Client: What surface does the binder cover on this target, a bacterial 3-deoxy-manno-octulosonate-8-phosphatase?

Target sequence: MIKLIVLDVDGTLTDGKLYVTNLGDEMKAFNVKDGLGITQAISQGKEIAIITGKTSQIVTKRCQELGIKEIHQGIKNKIATLDLILEKYSISYDNVAYMGDDLIDLAVMKKCKLAGAPKDSVEEILNISDFISTKNGGDGAVREFIEYILKKENLWNNVVNHFVPTEQ

Starting antibody Fv: VH: QVQLVQSGAEVKKPGASVKVSCKASGYDFTGYYMHWVRQAPGQRLEWMGDILPRSGNTGYNQKFKGRVTITRDTSASTAYMELSSLRSEDTAVYYCARERGDVFDSWGQGTLVTVSS VL: DIVMTQSPLSLPVTPGEPASISCRSRQSLQDSDGISYLAWYLQKPGQSPQLLIYKADNRESGVPDRFSGSGSGTDFTLKISRVEAEDVGVYYCFQYLYLPLTFGGGTKLEIK

A model of the two together, with the target as the first chain:
């Protein structure tokens, strides 16, 4: 049973492009279908965690909007961070689904029960992934991964029924 | 030594609610999923739902949608299951069970709830 | 819901003889990792259930080695190599691959 879904940000929740201005402002673009997928996974009892190497208030605000409480930014050692989360929730790597797109995710993804990758991930990530999305990062890959997890566990009908009441 | 001690037997009328408690000891209560499972007389075990006490996040069997509420008090190391709009077919023994390694490794003693007019 | 069917419903056994209990799932309980997420519980008279076997063939700590689980996918078996008087009770199979979690109908083991 998957209990924790761990997501990278750049190249997974986003398209992986850097949008910066001459004044040093940053932009990130998130997909609203990914957002609904995340909120519905939480509603079905899944824990969501973000582990990313970069620090950004844009990411903090997006996570707060979605109800994500495990927000881990500025992370150099993703295994060490995930180990602390697993201890906190008394779960193991057998309960973890992880989606990432680049080499910084490789070692931790190999330890997880379910490794997922956006379509545009680097070759090394694609080669070890149990699930490869038909969508690119930032373009619905996370949504597709969440749907796969919830369908596999027979939870997706609960999500659909929430939006279409049974007395229809 | 892991122990799960449940509240005593209850008799209820149809339409009432019941709240069963499960007090945990001998382990870190906040770190393990707690489940509720019931057994009507002569029938199989039936899973009702769970909670992770650290987060308060719950999952429910859709069969009980809208009637079951699982909660906890982390300061008292106690989980609760409340079943509303009781019917005679809700007469059962209600168990709490701790999850370890995705299975139920420790069970409470059970709480008989009898629903009769 | 994943329907779990056990046979026999009642199993009278002479002490010292072997016993075999079958569980069939309507859907495969085998995940992509090759592991079947099937457990066995014993409920002794007047007691709470106790875990015997997990992941189809792994004995829980403290469970005697006369108990063994086998099978994969949709068909599973619990074997007791030599039934003892303390083994009396109802045996339930349990699937934990899909939600809601579901139990089999039970097999009552009795001493002749």

Consultant: It covers a lysine-rich patch of loops and helices with one strand residue, Glu47. VH lies over the target's Lys3, Glu47 and Lys88 to Ser90, and VL over Lys113 and Lys152 to Leu155. Numbering is sequential along each chain. All structures and binding effects here come from prediction, not laboratory measurement.

Client: The first trial is VH N57Y, where Asn57 hydrogen-bonds to the target's Glu47. Should it be avoided?

Consultant: Yes, predicted binding drops sharply, and no reliable pose emerges. Tyrosine is probably too long to keep that bond.

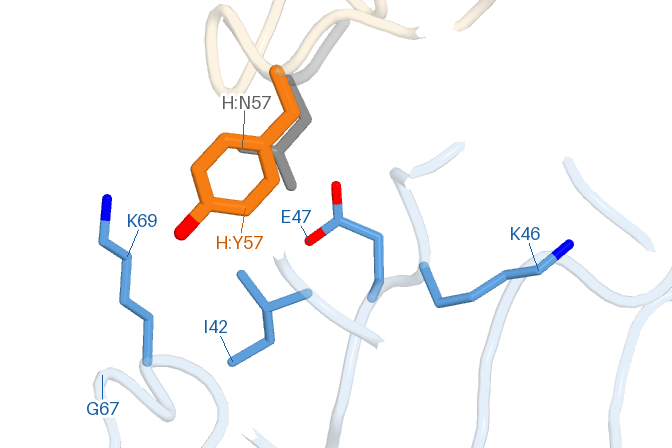
VH N57Y laid onto the earlier pose near target Ile42, Lys46 and Glu47, with the old side chain gray, the new orange and target residues blue. Each close-up shows one of several predicted models, with close polar atoms joined by dashes; the discussion ignores those that don't recur across predictions.

Client: Next come VH D102S and VL Y98F. Asp102 pairs with the target's Lys3 and hydrogen-bonds to Asn95; Tyr98 rests against its Lys152 and Glu153. Is this variant expected to bind less well than the working design?

Consultant: Yes, weaker binding is predicted, with an uncertain pose. Losing either the charge or the ring hydroxyl could be responsible.

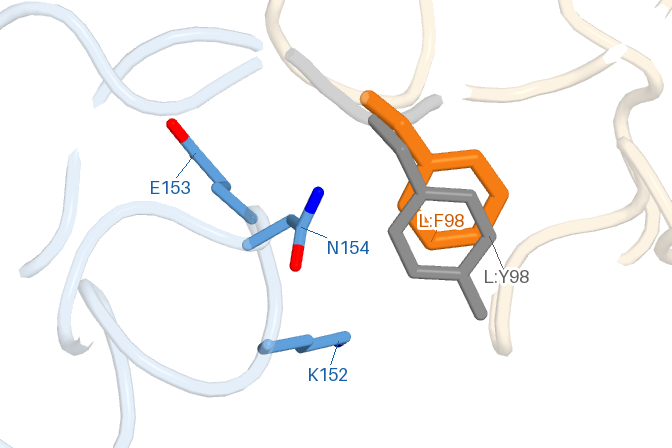
VL Y98F beside target Lys152, Glu153 and Asn154.

Client: VH Tyr32 touches the target's Ser90, and VH Glu99 forms a salt bridge with its Lys3. Summarise the consequence of Y32T with E99T.

Consultant: Greatly reduced predicted binding, without a dependable pose. Threonine supplies neither a broad ring nor a charge, and either loss may matter.

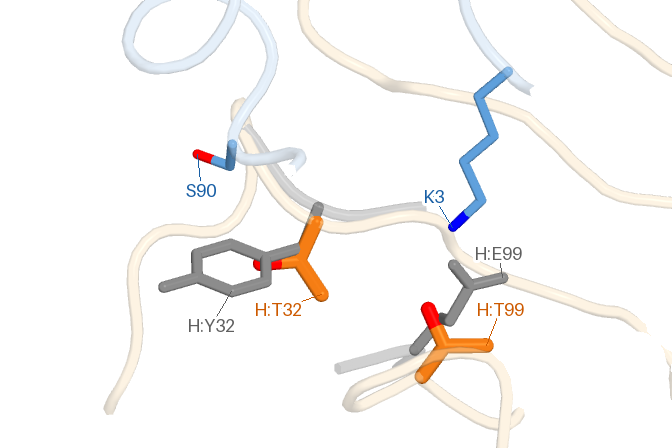
VH Y32T and E99T with target Lys3 and Ser90.

Client: VH Gly31 hydrogen-bonds through its backbone to the target's Ser90, while VH Arg54 lies along its Lys88 and bonds to that backbone. Would G31W with R54T help or hurt?

Consultant: Hurt, badly, in the prediction. The pose is unresolved, but tryptophan may crowd a close backbone approach. Threonine's share is unknown.

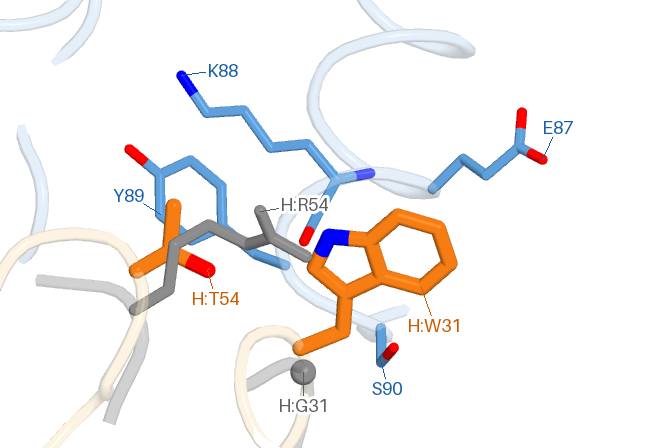
VH G31W and R54T near target Lys88, Tyr89 and Ser90.

Client: VH Y32N changes the ring on the target's Ser90, and VL D31Y an aspartate bridging its Lys113 and Lys152. How does that compare with the working design?

Consultant: It is predicted to bind far worse and has no trustworthy placement. Leaving the lysines without that acid is plausibly costly, though the lost ring may contribute.

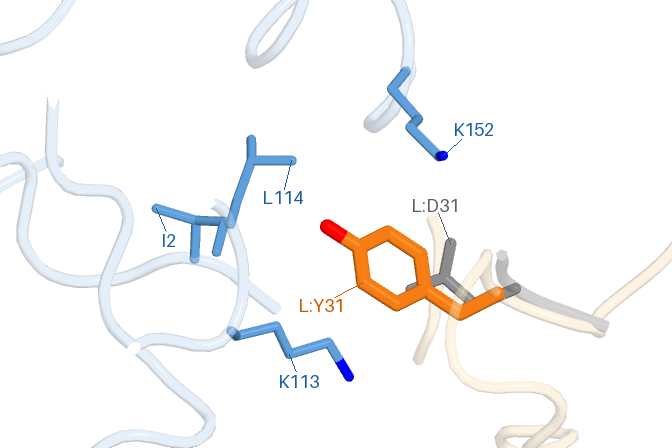
VL D31Y near target Lys113, Leu114 and Lys152.

Client: Now VL D31Y, at that same lysine partner, comes with VL L101V, where leucine only grazes the target's Met1. Should this be avoided?

Consultant: Yes, modelled binding falls steeply, again without a settled pose. D31Y is common to both trials and so the likelier cause, although it never appears alone.

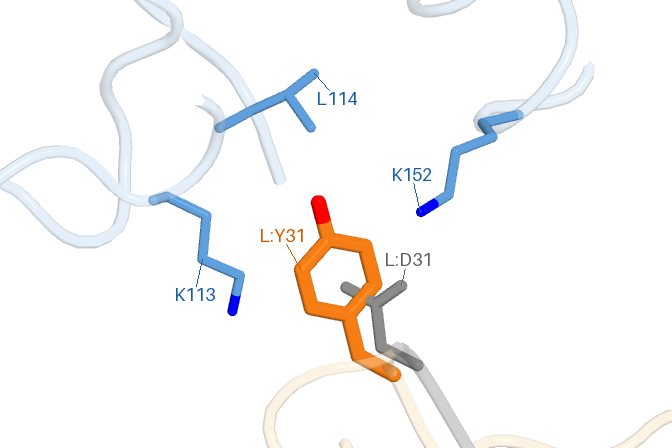
VL D31Y with target Lys113, Leu114 and Lys152.

Client: VH Tyr33 packs against the target's Lys3, the salt-bridge partner of VH Glu99. Is weaker binding expected from Y33Q with E99Q?

Consultant: Yes, much weaker binding is predicted, and the pose is unclear. Removing ring and charge together probably leaves that lysine poorly held.

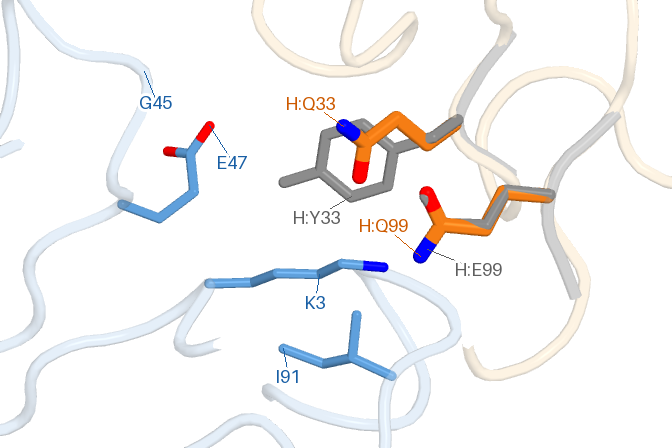
VH Y33Q and E99Q laid onto the earlier pose near target Lys3, Glu47 and Ile91.

Client: Summarise the effect of VH Y33H with R54N, at the residues contacting the target's Lys3 and Lys88 respectively.

Consultant: Reduced predicted binding. His33 hardly reaches Lys3, and Asn54 meets the target's Tyr89 instead of Lys88. The smaller ring may cover too little, but the two effects cannot be separated.

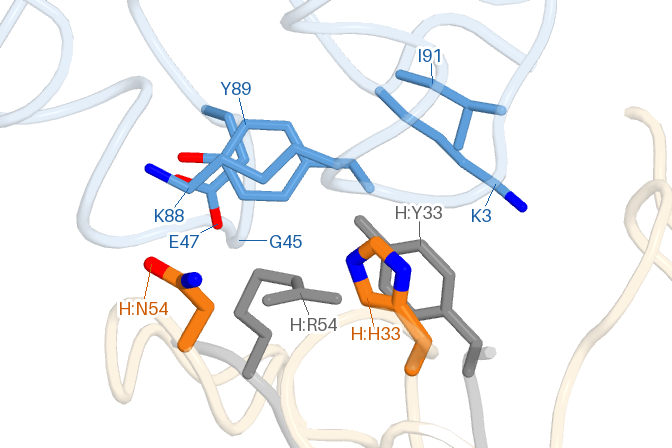
VH Y33H and R54N near target Lys3, Lys88 and Tyr89.

Client: VL Asp33 pairs with the target's Lys113. VL Leu99 touches its Met1 and Leu155, with backbone hydrogen bonds to Glu153 and Asn154. Would D33E with L99D help or hurt?

Consultant: Hurt greatly, by prediction, with no convincing pose. Asp99 would put a negative charge beside the target's hydrophobic residues and Glu153, which seems unfavorable. The longer Glu33 might also fit poorly.

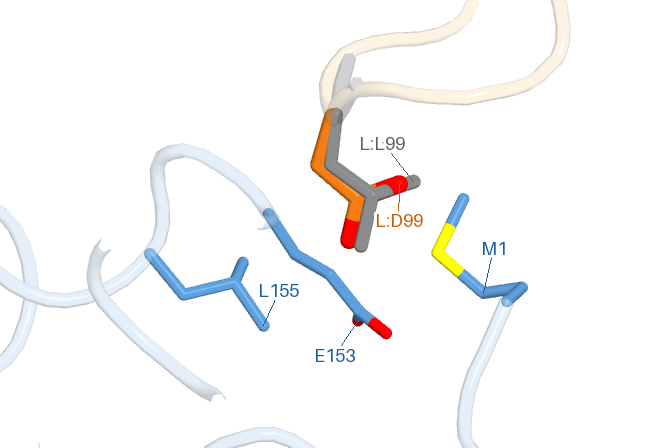
VL L99D laid onto the earlier pose near target Met1, Glu153 and Leu155.

Client: VH Leu52 sits against the target's Tyr89. Following L52Y, how does the binder compare?

Consultant: It is expected to bind far worse than the working design. Its placement is uncertain, but a rigid ring may not fit where leucine does.

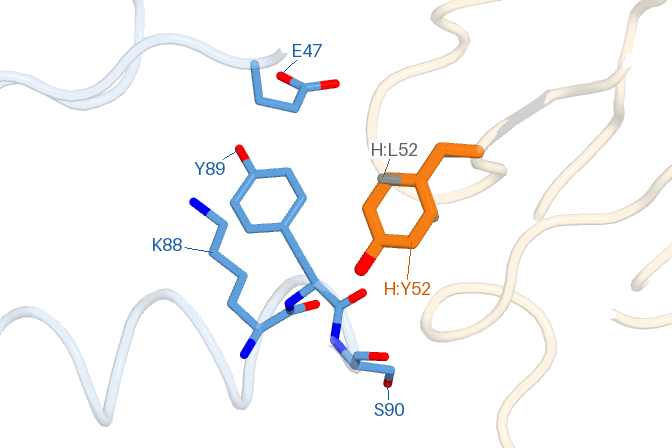
VH L52Y laid onto the earlier pose near target Glu47 and Tyr89.

Client: VH Y33F takes the hydroxyl off the ring lying on the target's Lys3. Should it be avoided?

Consultant: Yes, computed binding drops and the pose becomes doubtful. Tyr33 shows no hydrogen bond to the target, so the contacts don't explain this.

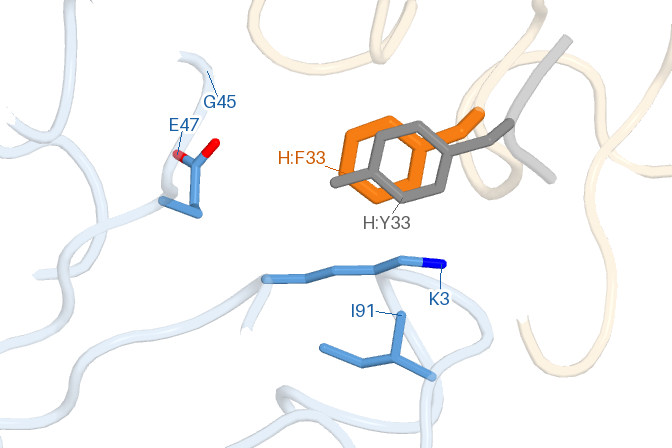
VH Y33F among target Lys3, Glu47 and Ile91.

Client: VL L99A shortens the leucine touching the target's Met1 and Leu155. Is weaker binding expected?

Consultant: No, much better binding is predicted, and this becomes the working design. Ala99 keeps both backbone bonds and the Leu155 contact but releases Met1, while VL Tyr98 leaves the target's Lys152. A small, uncharged side chain probably lets the backbone settle more comfortably.

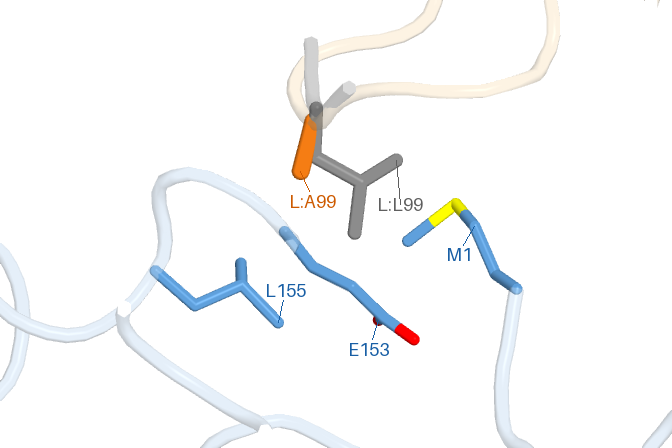
VL L99A beside target Met1, Glu153 and Leu155.

Client: Summarise the consequence of VH G31Y with D102N. Gly31 bonds to the target's Ser90, and Asp102 to its Lys3 and Asn95.

Consultant: Sharply reduced predicted binding. Tyr31 lies on the target's Lys88 and Tyr89 but loses the Ser90 bond, and Asn102 keeps only Asn95. VH Arg54 also ends up near Lys88, positive against positive. As with tryptophan, bulk at position 31 may displace the loop, though D102N could contribute.

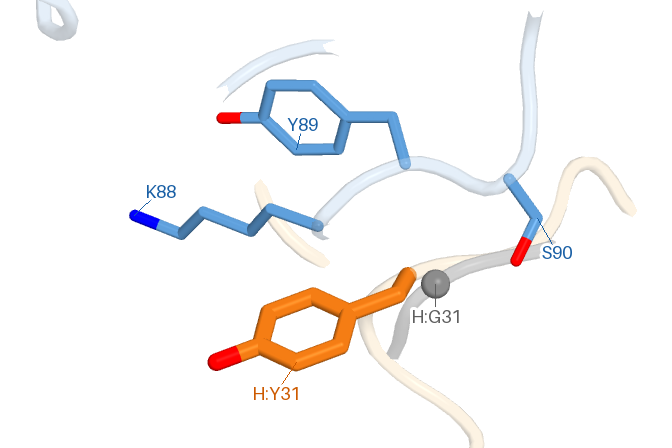
VH G31Y with target Lys88, Tyr89 and Ser90.

Client: VH Tyr33 rests on the target's Lys3, and VH Thr58 makes a backbone-to-backbone bond with its Gly45. Would Y33W with T58A help or hurt?

Consultant: Help, according to the prediction, and both are carried forward. Trp33 spans the target's Lys3, Glu47, Tyr89 and Ile91, while Ala58 only brushes its Ile42 to Gly45. VH Asp102 loses its Lys3 salt bridge. The wider ring plausibly compensates, but neither mutation is isolated.

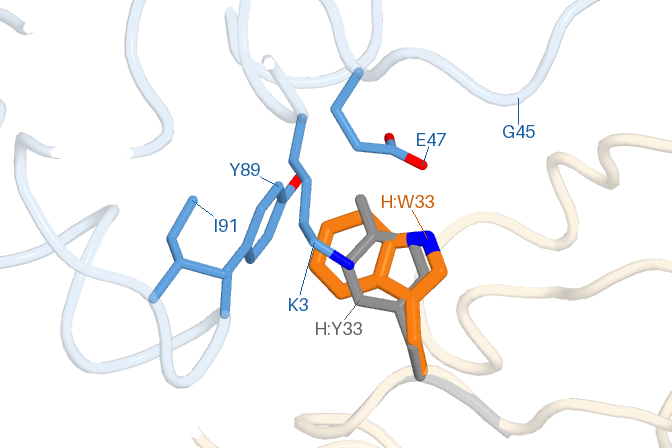
VH Y33W among target Lys3, Glu47, Tyr89 and Ile91.

Client: VH Arg54 now lies against the target's Lys88 and Tyr89, and VL Ser32 scarcely meets its Lys152. Following VH R54A with VL S32D, how does the binder compare?

Consultant: It is predicted to bind better than the working design and replaces it. Ala54 keeps the Tyr89 contact, and Asp32 forms a salt bridge with Lys152. Removing a positive charge and adding a negative one should both suit these lysines, so either may be responsible.

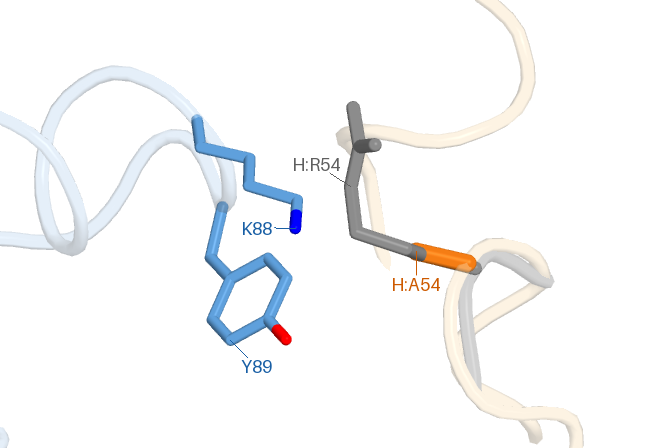
VH R54A near target Lys88 and Tyr89.

Client: VH Trp33 now covers the target's Lys3, Glu47 and Ile91, and VL Asp32 pairs with its Lys152. Should VH W33Y with VL D32S be avoided?

Consultant: Yes, predicted binding drops. Tyr33 touches only Lys3 and Ser32 makes no lasting contact, although VH Asp102 regains its bridge to Lys3. This suggests that the tryptophan, the aspartate or both earn their place.

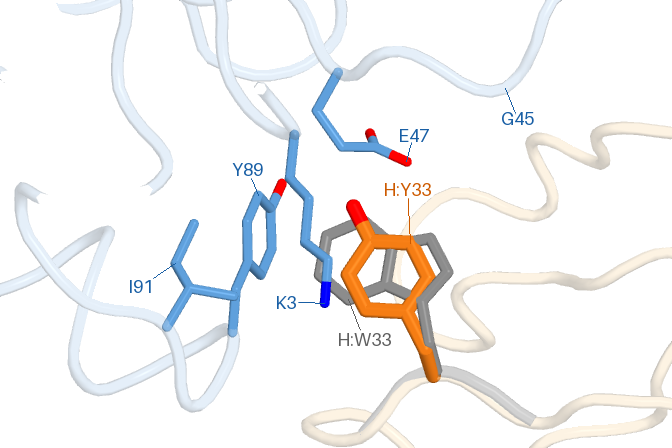
VH W33Y among target Lys3, Glu47 and Ile91.

Client: Which design is best overall?

Consultant: The one carrying VH Y33W, R54A and T58A with VL S32D and L99A. It has a confidently modelled interface and is predicted to bind far better than the start.

Final sequence: VH: QVQLVQSGAEVKKPGASVKVSCKASGYDFTGYWMHWVRQAPGQRLEWMGDILPASGNAGYNQKFKGRVTITRDTSASTAYMELSSLRSEDTAVYYCARERGDVFDSWGQGTLVTVSS VL: DIVMTQSPLSLPVTPGEPASISCRSRQSLQDDDGISYLAWYLQKPGQSPQLLIYKADNRESGVPDRFSGSGSGTDFTLKISRVEAEDVGVYYCFQYLYAPLTFGGGTKLEIK

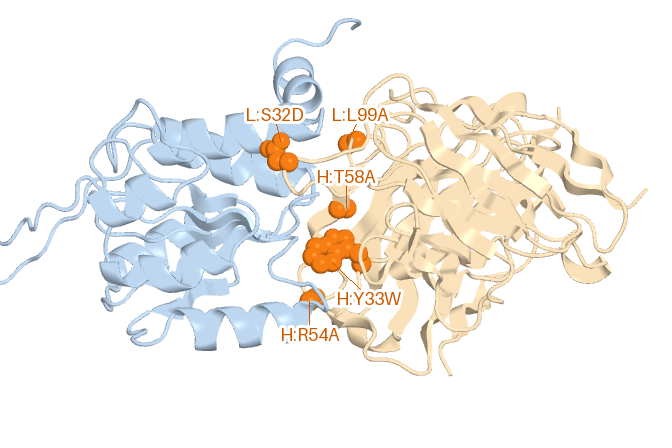
The whole final complex, with the target pale blue, the binder pale orange and side chains that differ from the start as orange spheres.

Client: So what does this target want from a binder?

Consultant: The predictions favor acids facing its lysines: VH Glu99 at Lys3, VL Asp31 and Asp33 at Lys113, and VL Asp32 at Lys152. They favor a broad ring at VH 33 over the target's Lys3, Glu47 and Ile91, short hydrogen-bonding side chains at VH 55 and 57 for Glu47, and compact nonpolar ones at VH 52 and 54 against Tyr89.

Where backbones meet, they favor small residues: VH Gly31 at the target's Ser90 and VL Ala99 at its Glu153. They disfavor tyrosine at VH 52 or 57 and phenylalanine at VH 33. On the less certain evidence of paired mutations, they also disfavor bulk at VH 31, an acid at VL 99, and losing the ring at VH 32 or the charge at VH 99 or VL 31.